Mutating a nanobody against the Prevotellaceae chaperone Skp

The starting design is a nanobody that sits against helices of Skp, a periplasmic chaperone for outer membrane proteins, here from Prevotellaceae. All structures and binding outcomes described here are computed, not measured.

Skp sequence: MKKNFIRAFALLTLVGLTSACNNSAPKMDEEPEAVATTTGEGMRIAYIEIDTLTAQYEFAKEKSLELEKKGTNARNTIQAKTAQLDKNAQAFQQKLQSNGFTSREQAEAAQANLQREQQNIVALQQRLENELANEQQKFLQAFQDSLDNFLADYNKDKKYDMIVNKAAVLYADKRFDITTDVVNGMNRRYKKMTASDSTKTK

Starting nanobody: QVQLVESGGGLVQPGGRLRLSCAASGFFFFLMDMQWYRQSPGTERELVAAIKALLGITDYGDSVKGRFTISRDNAKTTVYLEMNSLKPEDTATYYCSAVFNEQTYWGRGTQVTVSS

In silico complex, binder last:
Amino acid sequence: MKKNFIRAFALLTLVGLTSACNNSAPKMDEEPEAVATTTGEGMRIAYIEIDTLTAQYEFAKEKSLELEKKGTNARNTIQAKTAQLDKNAQAFQQKLQSNGFTSREQAEAAQANLQREQQNIVALQQRLENELANEQQKFLQAFQDSLDNFLADYNKDKKYDMIVNKAAVLYADKRFDITTDVVNGMNRRYKKMTASDSTKTK
Amino acid sequence: QVQLVESGGGLVQPGGRLRLSCAASGFFFFLMDMQWYRQSPGTERELVAAIKALLGITDYGDSVKGRFTISRDNAKTTVYLEMNSLKPEDTATYYCSAVFNEQTYWGRGTQVTVSS
Repeated sequence: MKKNFIRAFALLTLVGLTSACNNSAPKMDEEPEAVATTTGEGMRIAYIEIDTLTAQYEFAKEKSLELEKKGTNARNTIQAKTAQLDKNAQAFQQKLQSNGFTSREQAEAAQANLQREQQNIVALQQRLENELANEQQKFLQAFQDSLDNFLADYNKDKKYDMIVNKAAVLYADKRFDITTDVVNGMNRRYKKMTASDSTKTK
Repeated sequence: QVQLVESGGGLVQPGGRLRLSCAASGFFFFLMDMQWYRQSPGTERELVAAIKALLGITDYGDSVKGRFTISRDNAKTTVYLEMNSLKPEDTATYYCSAVFNEQTYWGRGTQVTVSS
């Protein structure tokens, strides 16, 4: 688990102003001349609410359920093996306390078997964690690729100059919202890509 | 962009119990490693409990082991901290934390006060 939890970020503004604005219009930075590429009729901007997209995109929904199921199954396997190890450890302690071993060698062999069982559980846990991390990375990459590829085609007709993540925007008029269009388009593309499976029995 | 909101803090007597909740707003909650941290006045923030995404492995700080239980509910996008056998030393601001895509996100914290 990652343990970095603080990034101190410096502020640096020194406030040393004294009634400087009395005899002239404030010499603020002049507002930049409006740039046609940032506003106005010559620039088309849209935004997407990524959280909404991922919640409604059928590929993402199906893959997230699949990945959650894989995680649950792996967790249940580790829990079952750990519970069995705990039982075996308790049985070993009871036998040790009751002088139930017939030799020192027998007791040492039993203890070694418990240690090996624990090591096997640790190794299995590491392998399952690595497999799930790989699946997670593949899922996130496939989602990003699907969005990027769709937007490239979508924008051939729409000709937006910029499509942004709503999360990166402090304010935007709702008319810039293309989330529903993108969701519907990506879902249609996904359905078409799976059409041979879905429409085979028609 | 992950938003975390803690709740469930309050004043409780020694030996009492509380349940903290941390609601997350991100769709990918099921892929987030979740933690609870706490900070008392004059101390550094310390790990209380952690739960990994998918495999669900948990870890606890030594001072709370056996008394606190972390859990998660992916359907509700919420992580919980069940706190039992509370002691005055558990008095702190408790923070929810998430790790996703190599970035760490923090909630605003909820106050837990244990006093008689």

Residues are numbered sequentially along each chain, not by an antibody scheme. In the nanobody's CDR1 loop, Phe27 rests on Skp's Thr54 and Ala55, and Phe30 on Skp's Ser64, Leu67 and Glu68, while Phe28 and Leu31 share the target's hydrophobic Phe139 and Leu140. In CDR2, Leu54 and Leu55 meet at Skp's Leu132, Ile57 touches Skp's Gln125, and Lys52 forms a salt bridge with Skp's Glu129. CDR3 places Phe100 against Skp's Leu140. Each variant mutates the working design, meaning the best nanobody so far, and is compared with it.

1. Q: What does Ile57Asp+Phe100Trp do? A: It ranks lower and is dropped. Ile57 and Phe100 lie against Skp's Gln125 and Leu140 respectively, but the variant has no reliable pose to compare. Either the new charge or the larger ring could be responsible.

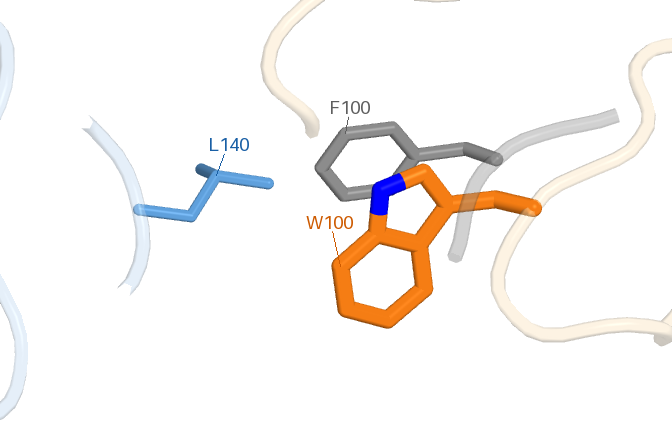
Phe100Trp near Skp's Leu140, overlaid on the earlier design's pose, with the old side chain gray, the new one orange and target residues blue. Each close-up shows one of several predicted models, with close polar atoms joined by dashes; the text counts only contacts that most of the models share.

2. Q: How does Gly26Ile+Phe100Val fare? A: The pair is expected to hurt, so the starting design stays. Gly26 only grazes Skp's Asp51, and Phe100 covers Skp's Leu140. The variant cannot be placed with confidence; isoleucine may restrict the loop, or valine may be too short.

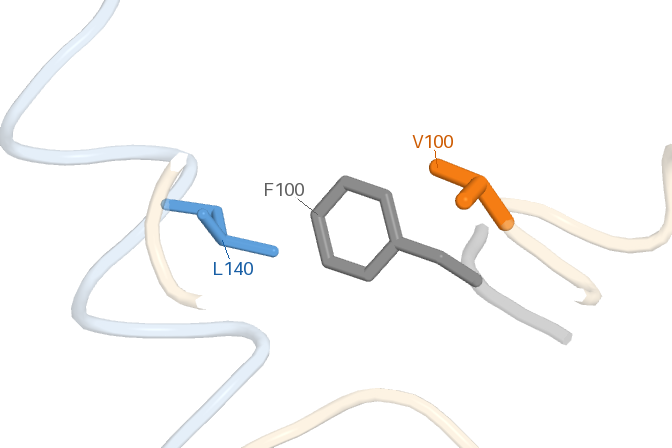
Phe100Val with Skp's Leu140.

3. Q: What follows from Glu102Lys? A: It ranks far higher and becomes the working design. Neither side chain at this CDR3 position keeps a steady contact with Skp, so contacts do not explain the gain. Reversing the charge might suit a site that includes Skp's acidic Asp51, Glu68 and Glu129.

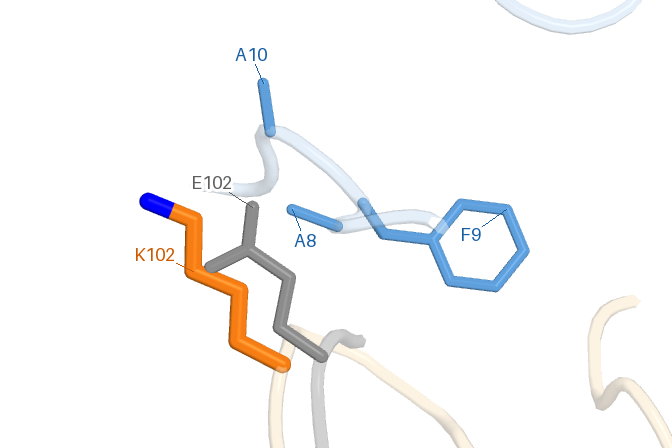
Glu102Lys with Skp's Ala8, Phe9 and Ala10.

4. Q: Where does Leu55Gln+Phe100Leu rank? A: Far lower, and it is discarded. Leu55 nestles among Skp's Ala74, Arg75, Glu129 and Leu132, and Phe100 touches Skp's Leu140, whereas the variant finds no convincing pose. A polar amide may fit poorly in Leu55's niche, though this pair cannot separate the two mutations.

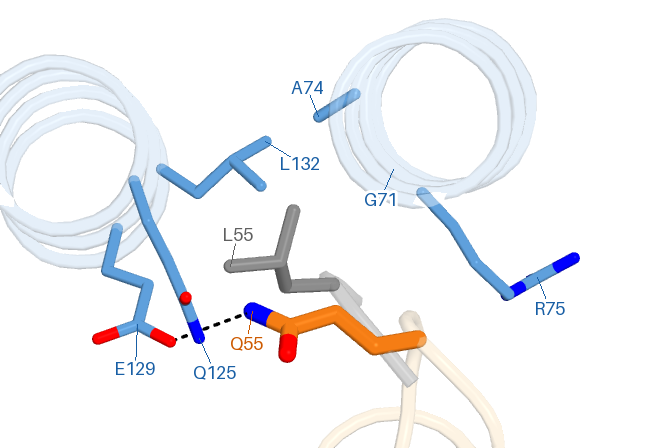
Leu55Gln among Skp's Ala74, Arg75, Glu129 and Leu132.

5. Q: What about Gly26Asp+Leu55Val? A: It is expected to hurt badly and is not kept. In the working design, Gly26's backbone hydrogen-bonds to Skp's Asp51; the variant's placement is uncertain. Aspartate could repel that acidic neighbor, and valine may fail to span the site Leu55 fills.

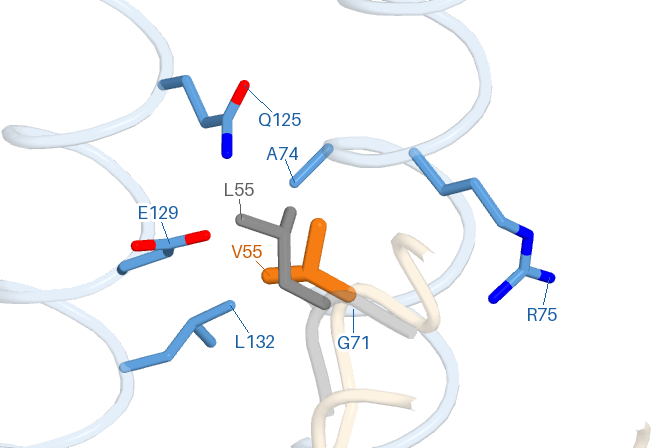
Leu55Val with Skp's Ala74, Arg75, Glu129 and Leu132.

6. Q: How does Phe30Leu compare? A: It ranks far lower, so phenylalanine stays. The ring reaches Skp's Ser64, Leu67, Glu68 and Phe139. Leucine keeps only the serine and glutamate, and the pose shifts. Both hydrophobic partners are lost, suggesting that this position needs the ring's breadth as well as its nonpolar character.

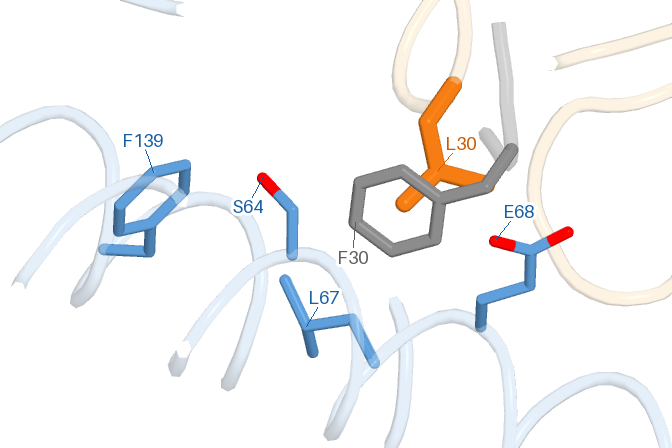
Phe30Leu with Skp's Ser64, Leu67, Glu68 and Phe139.

7. Q: What is the effect of Ala53Pro+Gly56Phe? A: It is expected to help, and both mutations join the working design. Phe56 lies against Skp's Arg75, which glycine hardly reached, and Pro53 brushes Skp's Gln136, where alanine had no lasting contact. The nanobody's Leu55 also gains Skp's Leu128. Aromatic rings pack well on arginine, and proline may steady CDR2, but neither mutation can be credited alone.

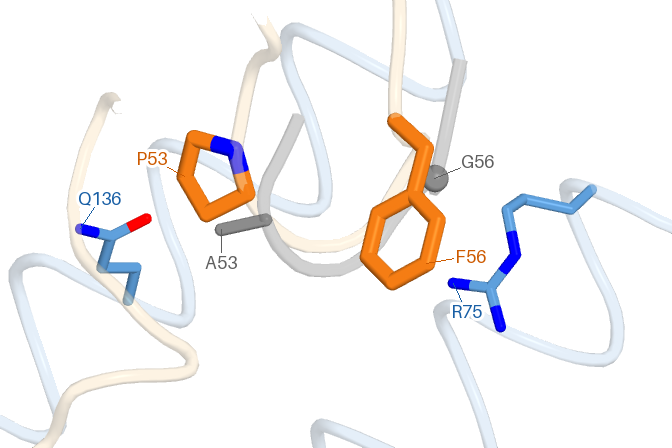
Ala53Pro+Gly56Phe with Skp's Arg75 and Gln136.

8. Q: How does Leu31Ser+Leu55Ile fare? A: It ranks much lower and is set aside. Ser31 still touches Skp's Gln136 but loses the backbone hydrogen bond to it, along with Skp's Phe139 and Leu140. Of leucine's partners, Ile55 keeps only Skp's Leu128 and Glu129. The pose moves, bringing Leu54 onto Skp's Gln136 and taking Phe30 off Skp's Glu68. Reduced hydrophobic packing in both loops is the likely cost.

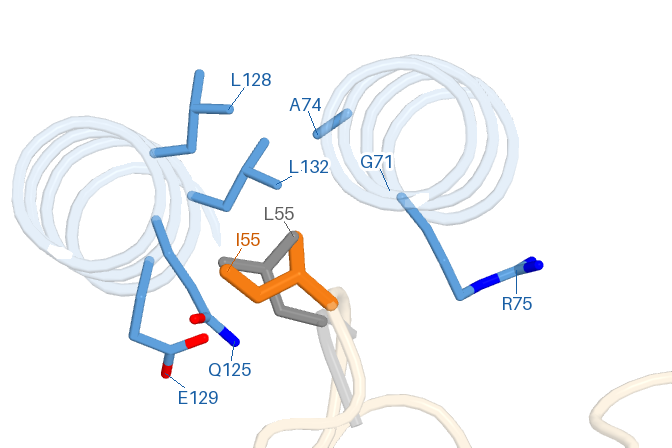
Leu55Ile with Skp's Ala74, Arg75, Leu128, Glu129 and Leu132.

9. Q: What does Phe56Tyr do? A: It ranks about level, and the working design keeps phenylalanine. Either ring rests on Skp's Arg75, so the added hydroxyl appears to matter little.

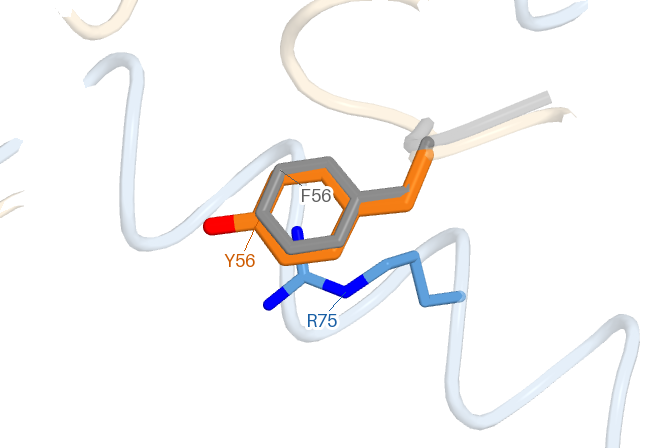
Phe56Tyr beside Skp's Arg75.

10. Q: Where does Phe30Val+Phe56Gly rank? A: Far lower, leaving the working design unchanged. Val30 retains Skp's Glu68 but loses its Ser64 and Leu67, and Gly56 scarcely meets Skp's Arg75. The backbone hydrogen bond from Phe27 to Skp's Asp51 also disappears. Removing both rings probably uncovers too much surface, in line with Phe30Leu.

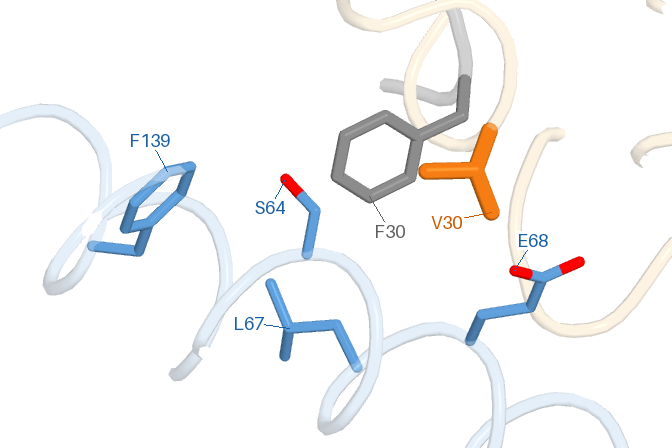
Phe30Val with Skp's Ser64, Leu67, Glu68 and Phe139.

11. Q: What comes of Gly26Phe+Phe27Met? A: It is expected to hurt greatly and is dropped. Position 26 still only skims Skp's Asp51. Met27 touches Skp's Ala55, giving up phenylalanine's packing on Skp's Ile50 and Thr54 and its backbone bond to Asp51. In the shifted pose, Phe28 and Leu31 both leave Skp's Leu140, and Phe28 also leaves Skp's Phe143, so the disturbance seems to spread along CDR1.

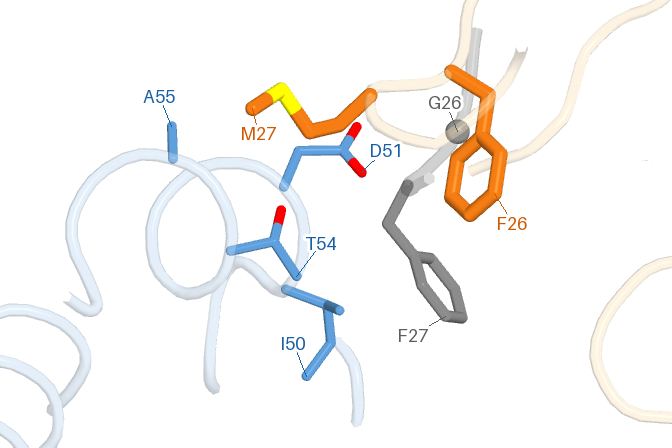
Gly26Phe+Phe27Met with Skp's Ile50, Asp51, Thr54 and Ala55.

12. Q: How does Gly26Ile+Phe56Leu compare? A: It ranks far lower, and neither mutation is kept. Leu56 still meets Skp's Arg75, but Ile26 loses glycine's faint contact with Skp's Asp51, and Phe27 loses its backbone bond to that residue. A branched side chain may distort CDR1, or leucine may be a poor substitute for a flat ring.

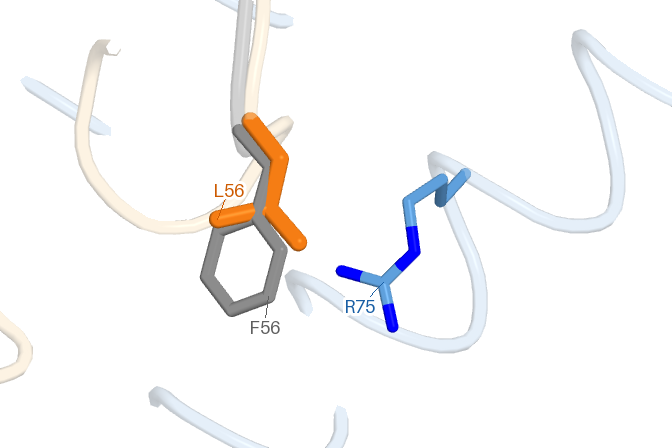
Phe56Leu beside Skp's Arg75.

13. Q: What does Leu55Gln do alone? A: It is expected to hurt severely, so leucine remains. Leu55 fits among Skp's Ala74, Arg75, Leu128, Glu129 and Leu132, while glutamine yields no dependable pose. Burying an amide against these leucines is probably costly. This mutation could thus account for variant 4 without any harm from Phe100Leu.

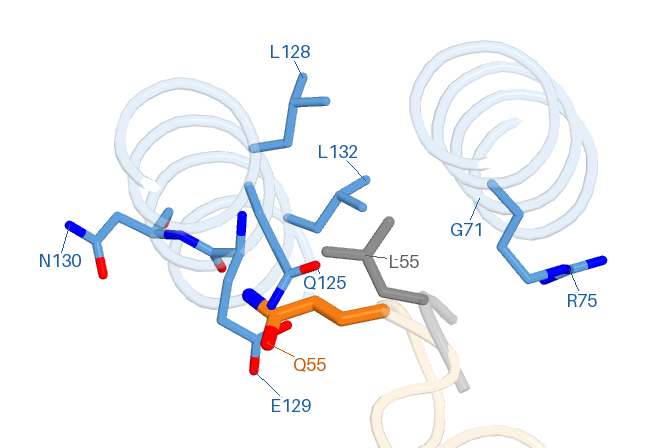
Leu55Gln overlaid on the earlier design's pose, with Skp's Arg75, Leu128, Glu129 and Leu132.

14. Q: What about Gly26Leu+Leu31Gly? A: The pair ranks much lower and is discarded. Leu31 covers Skp's Gln136, Phe139 and Leu140, while Gly26 just brushes Skp's Asp51. No trustworthy pose emerges for the variant. Removing the side chain at 31 plausibly leaves a gap, although Gly26Leu may contribute.

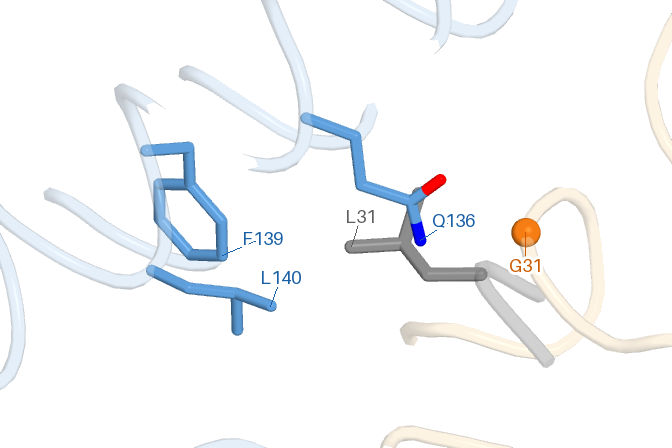
Leu31Gly with Skp's Gln136, Phe139 and Leu140.

15. Q: How does Phe27His+Phe100Leu fare? A: It ranks higher, and both mutations are carried forward. His27 preserves the packing on Skp's Ile50 and Thr54 and the backbone bond to Skp's Asp51, and adds packing and a side-chain hydrogen bond to that aspartate. Leu100 only grazes Skp's Leu140, which phenylalanine covered, and Phe28 loses Skp's Ala60. A ring that can donate a hydrogen bond plausibly explains the gain, but Phe27His is not tested alone.

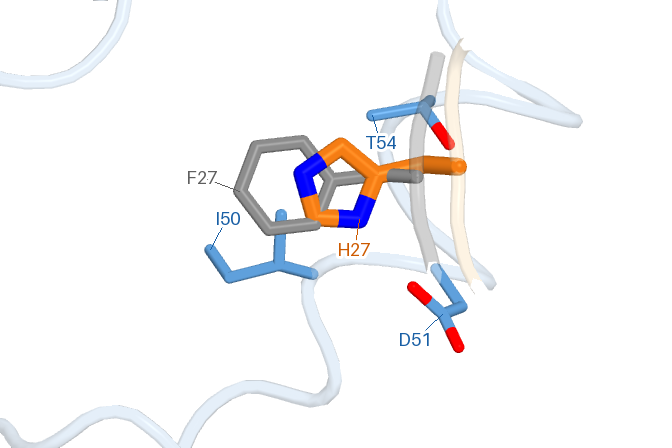
Phe27His with Skp's Ile50, Asp51 and Thr54.

16. Q: What is the effect of Leu54Ser? A: It is expected to hurt a great deal and is not adopted. Serine keeps the backbone bond to Skp's Arg75 and contact with its Leu132, but loses its Leu67. As the pose shifts, Ser54 hydrogen-bonds to Skp's Gln136, Leu31 loses its own bond there, and Leu55 gains Skp's Gln125. The new polar contact apparently cannot replace leucine's bridge between hydrophobic residues.

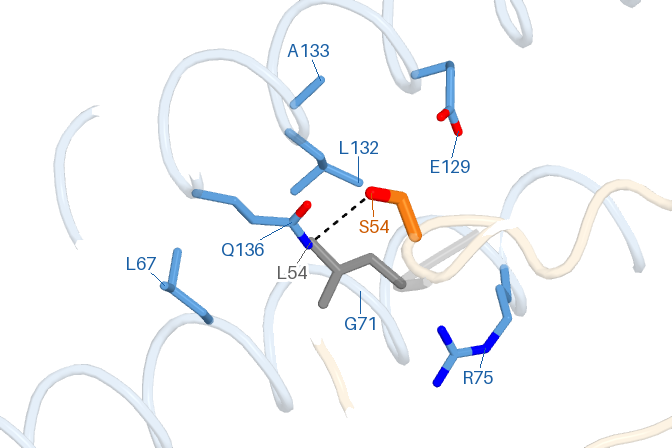
Leu54Ser with Skp's Leu67, Arg75, Leu132 and Gln136.

17. Q: Where does Leu31Tyr rank? A: Far lower, so leucine stays. Tyrosine keeps Skp's Gln136 and Phe139, reaches its Leu67 and hydrogen-bonds to its Ser64, but abandons its Leu140. The nanobody shifts, and His27 gains Skp's Ala55 while losing Skp's Ile50 and the side-chain bond to Asp51. The larger ring seems to make its new contacts by pushing CDR1 out of place.

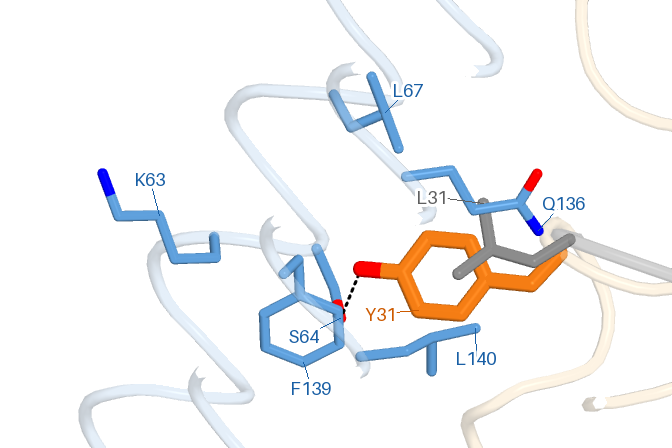
Leu31Tyr with Skp's Ser64, Leu67, Gln136, Phe139 and Leu140.

The best design overall is variant 15, which carries Phe27His+Ala53Pro+Gly56Phe+Phe100Leu+Glu102Lys. It ranks far higher than the start, and its interface is predicted with confidence.

Final nanobody: QVQLVESGGGLVQPGGRLRLSCAASGHFFFLMDMQWYRQSPGTERELVAAIKPLLFITDYGDSVKGRFTISRDNAKTTVYLEMNSLKPEDTATYYCSAVLNKQTYWGRGTQVTVSS

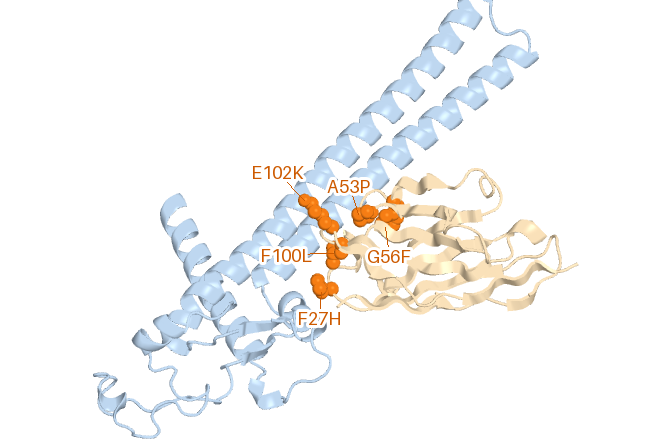
The whole final complex, with Skp pale blue, the nanobody pale orange and side chains that differ from the start as orange spheres.

The predictions favor a hydrophobic interface carried by CDR1 and CDR2. In CDR1, that means Phe28 (never mutated here) and a leucine at 31 over Skp's Phe139 and Leu140, with a phenylalanine at 30 reaching Skp's Leu67. In CDR2, it means a leucine at 54 bridging Skp's Leu67 and Leu132, and another at 55 against Skp's Ala74, Leu128 and Leu132.

Around this core, they favor histidine at 27 bonding to Skp's Asp51, and phenylalanine or tyrosine at 56 on Skp's Arg75, although these gains come paired with Leu100 and Pro53 respectively. Lysine is strongly preferred to glutamate at 102 despite making no steady contact, and position 100 need not be aromatic.

The predictions argue against smaller side chains at 30, polar replacements at 54 or 55, and tyrosine at 31. Shrinking residue 31, putting valine or isoleucine at 55, and replacing Gly26 also look unfavorable, though only paired mutations support those cautions.